Side-chain replacements in a minibinder against Archaeoglobus fulgidus AF_1993

Target, the uncharacterized protein AF_1993 (possibly a single domain of it): NYYYEANYDKELVAYDEGVFNDRVHFTSELLGPGTYRIIAGGTGIVEDIEIIDRSGNVVAKHEDTTNLLYGSSNSFVVRVNYAPPNPGEEYEATIEIYRYVEK

Starting minibinder, 93 residues: SKVRITIKIEADSPEEAKKLLEEILKFALELARKLGIWVRYRIKIEDGTIEIEITVEAEDPEVAREFAKKIEQLAREIADQMGVKVEITIEVE

Modelled complex:
């Protein structure tokens, strides 16, 4: 991942954080074509990172990472699903989305 | 119609792997624009290997299949020129 970062600038295009005690999701604004880094974090469980088309259909679901490097030739929405580590337990949820741009 | 192309790049240097990745993506995005099709991709970078998973959606199955074939051909041509090893899998859904 180091080499990919060394040749591109990153623009932060979405950031949010909050404290919750139930299942919640974060949904981005419509993102334009491009390559993005999506980082979901906090003290809760990140269940998945979903890619959603302009019609609202889930077209991809990533359950194997909280740091996703993903791109598209068209516009799309990112949704991240979070859960408490234990039922009712308070947790933090964070999301950062960067767009890669050529220097 | 949905086709998934997985390209695993194994190169002696991370710079070579990244260069091949960038050539593949540039071509795929240009071709997608010409054909009016939606292309999505996920990139995984682990221990000196780069894997790109390209998903193409097209109404006409032959367009999706032709896209996949052209990407495979390009990837193999550039990999050969660079002396880089690639493994390519194409899955049709």
């Amino acid at each position: 991942n180091y080499y990919y970062e060394a040749n591109y600038d990153k623009e932060l295009v979405a950031y949010d954080e909050g404290v919750f005690n139930d299942r919640v999701h974060f949904t981005s604004e419509l993102l334009g074509p491009g390559t993005y880094r999506i980082i979901a974090g906090g003290t809760g469980i990140v269940e998945d990172i979903e890619i959603i088309d302009r019609s609202g259909n889930v077209v991809a679901k990533h359950e194997d990472t909280t740091n996703l490097l993903y791109g598209s030739s068209n516009s799309f929405v990112v949704r991240v699903n979070y859960a408490p580590p234990n039922p009712g337990e308070e947790y933090e949820a964070t999301i950062e989305i960067y767009r890669y741009v050529e220097k | 119609s949905k086709v998934r192309i997985t390209i695993k790049i194994e190169a002696d240097s991370p710079e070579e792997a990244k260069k091949l990745l960038e050539e593949i993506l540039k071509f795929a995005l240009e071709l997608a624009r010409k054909l009016g099709i939606w292309v999505r991709y996920r990139i995984k970078i682990e221990d000196g290997t780069i894997e790109i998973e390209i998903t193409v959606e097209a109404e006409d199955p032959e367009v999706a299949r032709e896209f996949a074939k052209k990407i495979e051909q390009l990837a193999r041509e550039i990999a050969d020129q660079m002396g880089v090893k690639v493994e390519i899998t194409i899955e049709v859904e």

The site centres on the target strand running from Leu68 to Ser72. Binder strand 2 and the loop before it lie alongside, with binder Val39, Tyr41 and Ile43 making backbone hydrogen bonds to target Ser73, Gly71 and Leu69, respectively. Binder helix 1 meets target Tyr3, Asn7 and Tyr8 near one end and Ser73 near the other.

All structures and changes in binding described here are computed, with none measured experimentally. Each set of replacements is made in the working design, the best binder predicted so far, and is compared with it.

Design 1. Trp38Tyr/Val39Ser alters the loop before strand 2. Trp38 rests against target Asp53, Val59 and Asn74 and hydrogen-bonds to Ser72, while Val39 holds target Ser73 through its backbone. Given these replacements, the variant is expected to fall far short of the starting design in binding. It cannot be placed reliably on the target, so no contacts explain the loss. Serine may support the extended backbone less well than β-branched valine, but the two replacements are not separated here. Neither is kept.

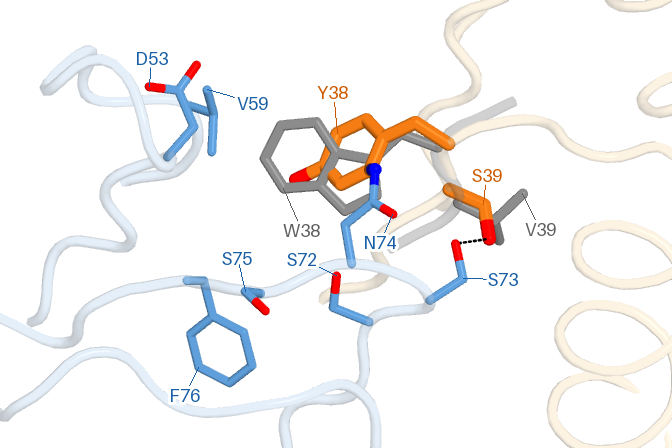
Trp38Tyr/Val39Ser near target Asp53, Val59 and Ser72 to Phe76, with old side chains in gray, new ones in orange and target residues in blue. Here and below, any dashes link polar atoms that lie close in one sampled model; the discussion ignores those that don't recur across predictions.

Design 2. Trp38Thr/Thr55Phe replaces the same tryptophan, beside target Asp53, Val59 and Asn74, along with a strand 3 threonine that has no persistent target contact. After these replacements, the predicted affinity is higher. Thr38 hydrogen-bonds to target Asn74 and binder Tyr41 gains contact with target Ser72, although binder Arg40 loses its hydrogen bond to the target Val59 backbone. Phe55 makes no lasting contact with the target. A smaller residue may let the loop settle, or Phe55 may act through the binder's fold; neither can be credited alone. Both enter the working design.

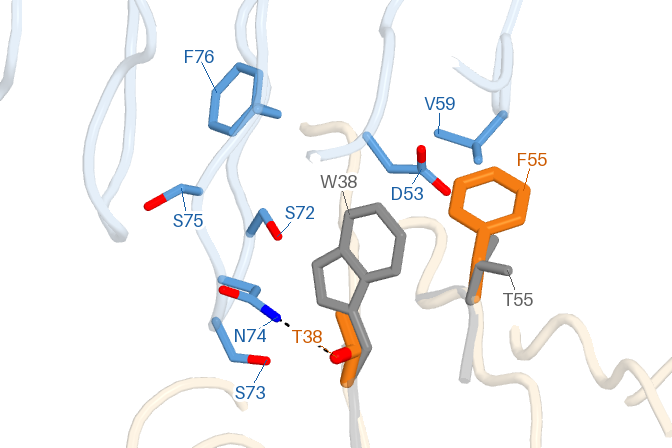
Trp38Thr/Thr55Phe, with target Asp53, Val59 and Ser72 to Phe76.

Design 3. Glu57Gln removes a negative charge from a strand 3 position that does not consistently reach the target. In this model, the replacement appears to leave the binder no better or worse at binding. Gln57 also stays out of the interface, while binder Arg42 trades packing against target His62 for a hydrogen bond to it. The charge probably matters little here, and Glu57 is retained.

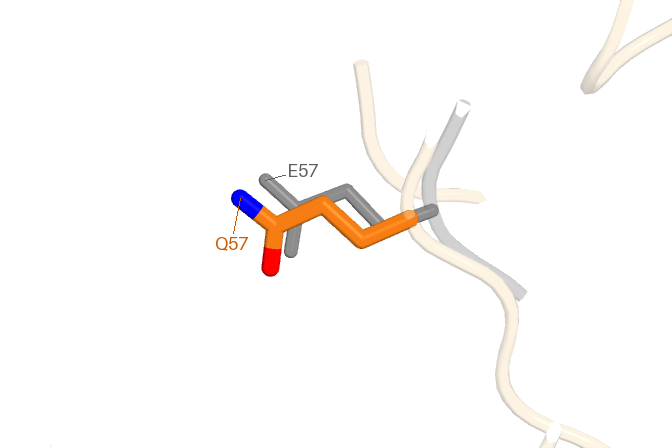
Glu57Gln, with no target residue near enough to be shown.

Design 4. The replacement is Leu29Trp, at a helix 1 position where leucine touches only target Ser73. The computed verdict is that it slightly stabilizes binding. Trp29 spreads across target Pro33, Gly34, Ser72 and Ser73, while binder Tyr41 loses contact with target Ser72. Proline, glycine and serine offer a surface with few protruding groups, which plausibly suits a broad, flat indole ring. Trp29 joins the working design.

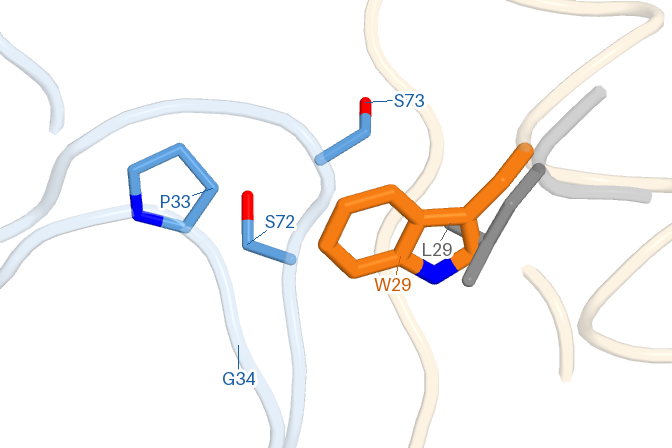
Leu29Trp beside target Pro33, Gly34, Ser72 and Ser73.

Design 5. Thr38Phe/Val39Ile is modelled next, where Thr38 hydrogen-bonds to target Asn74 and Val39 pairs with target Ser73. It appears to leave predicted binding essentially unaffected. Phe38 touches target Asn74 without the hydrogen bond, Ile39 preserves the backbone pairing, and binder Lys18 and Glu22 gain hydrogen bonds near the target's N terminus. The Thr38 hydrogen bond thus seems dispensable, and isoleucine probably serves because it shares valine's β-branching. Tolerance of an aromatic ring at 38 also makes Val39Ser the likelier cause of the loss in design 1. The working design is unchanged.

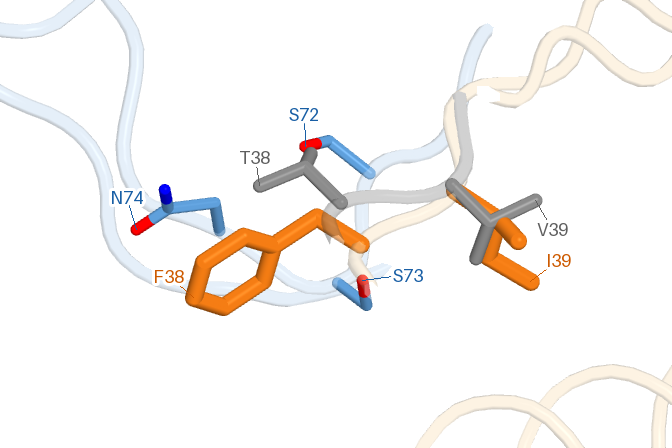
Thr38Phe/Val39Ile beside target Ser72, Ser73 and Asn74.

Design 6. Glu22Gln/Trp29Leu changes two helix 1 residues: Glu22 hydrogen-bonds to target Tyr8, and Trp29 covers the patch around target Pro33. Given this pair, the variant is expected to bind less well than the working design. Gln22 loses the hydrogen bond and lies against target Tyr3, and Leu29 reaches only target Ser73. Since Trp29 alone brings only a slight gain, Glu22Gln probably shares in the loss, perhaps because an amide accepts a hydrogen bond from tyrosine less strongly than a carboxylate does. Both replacements are dropped.

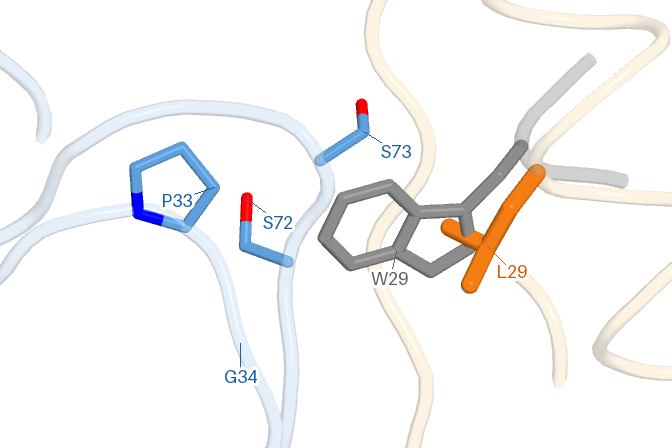
Trp29Leu from design 6, with target Pro33, Gly34, Ser72 and Ser73.

Design 7. Trp29Leu/Ala32Ser takes the indole off the same patch and adds a hydroxyl to a helix 1 alanine that just grazes target Ser73. After these replacements, the computed affinity is about the same. Leu29 again contacts only target Ser73, and Ser32 remains marginal. Elsewhere, binder Lys18 gains hydrogen bonds to target Tyr3 and Tyr8, and the binder Val39 backbone gains one to target Ser72. These may offset the missing ring, or its benefit may be too small to show consistently. The working design keeps Trp29 and Ala32.

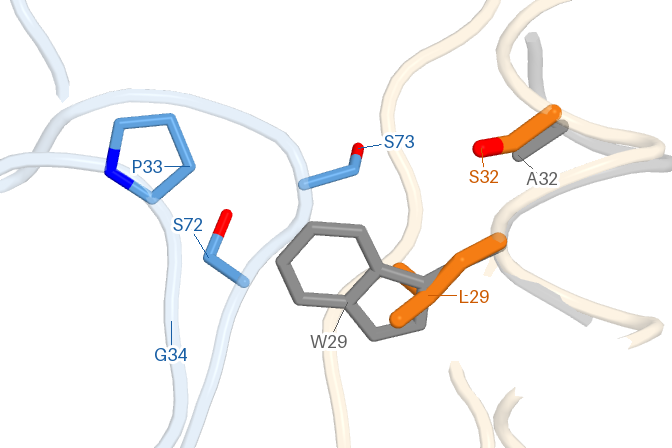
Trp29Leu/Ala32Ser near target Pro33, Gly34, Ser72 and Ser73.

Design 8. Ile43Ser falls in strand 2, where isoleucine both packs against target Leu69 and pairs with its backbone. In this model, the replacement appears to leave the binder far worse at binding. No dependable bound arrangement emerges, so new contacts cannot be assigned. Serine could in principle make the same backbone bond, which suggests that the hydrophobic, β-branched side chain is needed to cover target Leu69, to keep the strand in shape, or both. Ile43 stays.

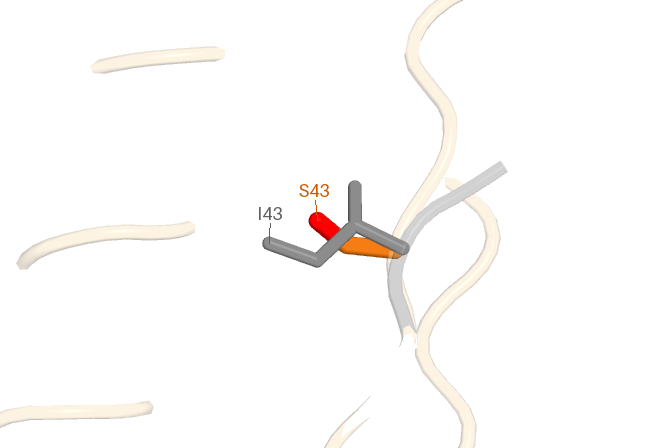
Ile43Ser, with the old binder superposed on the new pose and no target residue close enough to be drawn.

Design 9. The replacements are Trp29Leu/Glu53Arg, removing the ring from target Pro33 and Gly34 and reversing the charge of a strand 3 residue with no stable target contact. The predicted effect on binding is destabilizing. Leu29 retains only target Ser73, and Arg53 finds no regular partner on the target. Lost packing probably contributes, but the contacts do not explain why this pair fares worse than design 7. Neither replacement is carried forward.

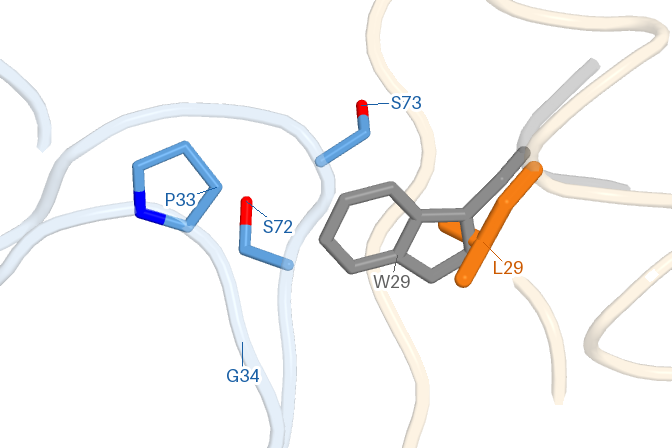
Trp29Leu from design 9, with target Pro33, Gly34, Ser72 and Ser73.

Design 10. The case modelled here is Lys18Leu, at a helix 1 lysine that lies against target Asn7, and it appears to enhance binding. Leu18 keeps that contact and adds one with target Tyr4. A nonpolar side chain probably fits against the tyrosine ring better than a flexible, charged one that is costly to remove from water. Leu18 enters the working design.

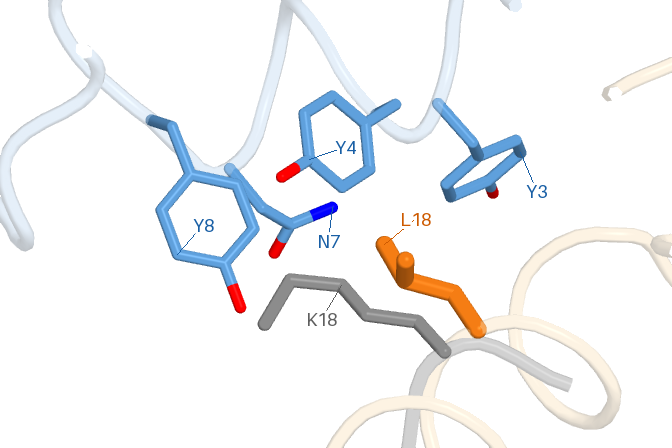
Lys18Leu among target Tyr3, Tyr4, Asn7 and Tyr8.

Design 11. Pro14Ile replaces a proline near the start of helix 1 that touches target Tyr3. Given this replacement, the variant is expected to roughly equal the working design in binding. Ile14 still meets target Tyr3. Binder Leu25 and Ile43 gain contact with target Tyr4, and binder Lys44 forms a salt bridge with target Asp64, but binder Leu18 and Glu22 lose target Asn7 and Tyr8, respectively. The gains and losses may cancel. Pro14 is retained.

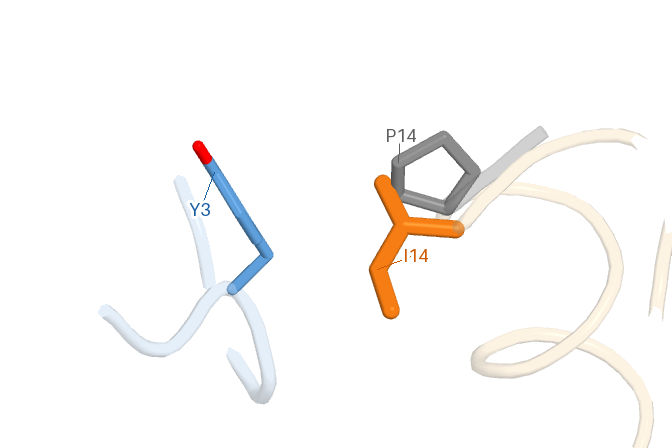
Pro14Ile beside target Tyr3.

Design 12. Leu18Phe/Thr38Ile changes the leucine against target Tyr4 and Asn7 and the threonine bonded to target Asn74. After these replacements, the modelled affinity is essentially unchanged. Phe18 additionally reaches target Tyr8, while binder Glu22 loses its packing on that ring. Ile38 touches target Asn74 without a hydrogen bond. Unless opposing effects are hidden in the pair, extra bulk at 18 adds little and position 38 is again permissive. The working design stands.

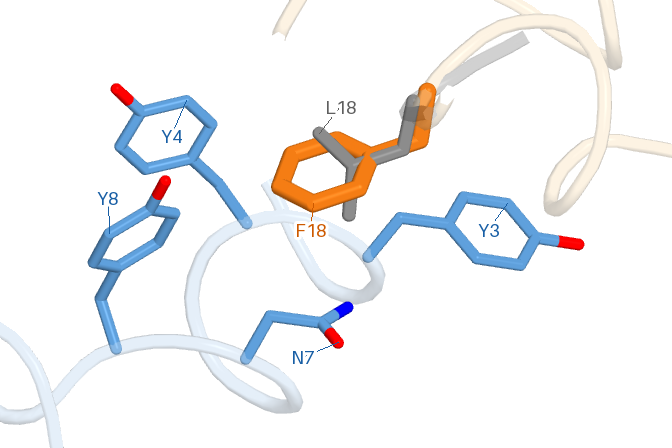
Leu18Phe among target Tyr3, Tyr4, Asn7 and Tyr8.

Design 13. Leu18Lys/Trp29Leu/Ile45Phe restores the starting residues at the positions facing target Tyr4 and Pro33, and enlarges a strand 2 isoleucine that touches target Asn1 and Tyr4. In this model, the combination appears to leave the binder worse at binding. Phe45 extends to target Tyr3 and Leu69 as well, but Lys18 keeps only target Asn7 and Leu29 only target Ser73. Undoing two favourable replacements likely accounts for the decline, and the effect of Phe45 alone is unknown. None is adopted.

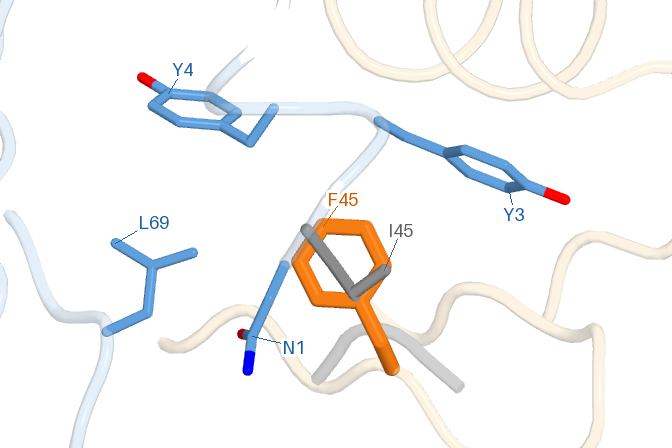
Ile45Phe with target Asn1, Tyr3, Tyr4 and Leu69.

Design 14. The replacements are Leu18Met/Trp29Leu, affecting the leucine beside target Tyr4 and Asn7 and the tryptophan over target Pro33 and Gly34. The computed verdict is that they slightly destabilize binding. Met18 lies against target Tyr3 and Tyr4, and Leu29 touches only target Ser73. The small loss is about what removing Trp29 could cause alone, so methionine may be an adequate substitute at 18. Neither replacement is kept.

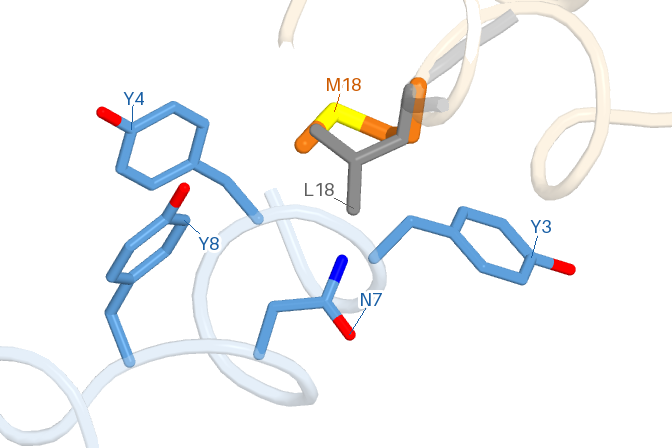
Leu18Met among target Tyr3, Tyr4, Asn7 and Tyr8.

The best design overall is design 10, which carries Lys18Leu/Leu29Trp/Trp38Thr/Thr55Phe. It is predicted to bind far better than the starting minibinder, and its interface is modelled with confidence.

Final sequence: SKVRITIKIEADSPEEALKLLEEILKFAWELARKLGITVRYRIKIEDGTIEIEIFVEAEDPEVAREFAKKIEQLAREIADQMGVKVEITIEVE

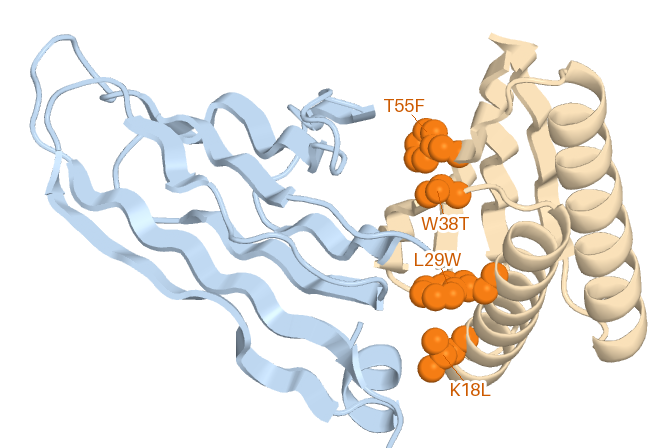
The final complex, with the target in pale blue, the binder in pale orange and side chains that differ from the start as orange spheres.

For this target, the predictions favour a binder that pairs its backbone with target Ser73, Gly71 and Leu69 through positions 39, 41 and 43. They favour hydrophobic, β-branched residues flanking this stretch: isoleucine at 43 and, less certainly, valine or isoleucine at 39. Binder Arg40 lies against target Val59 and Tyr70, binder Tyr41 hydrogen-bonds to target Thr35, and binder Arg42 forms a salt bridge with target Asp64, although no alternatives to these three are tested.

Along helix 1, the predictions favour a nonpolar residue at 18 against target Tyr4, with leucine sufficient. They give a slight edge to tryptophan at 29 over target Pro33 and Gly34, and probably prefer glutamate at 22 for target Tyr8. Binder Thr38 and Phe55 are favoured as a pair, though 38 also appears to accept phenylalanine or isoleucine. Pro14Ile and Glu57Gln offer no predicted gain, and added contacts do not always improve predicted binding. The main things to avoid are serine at 43, the Trp38Tyr/Val39Ser combination and a return to lysine at 18.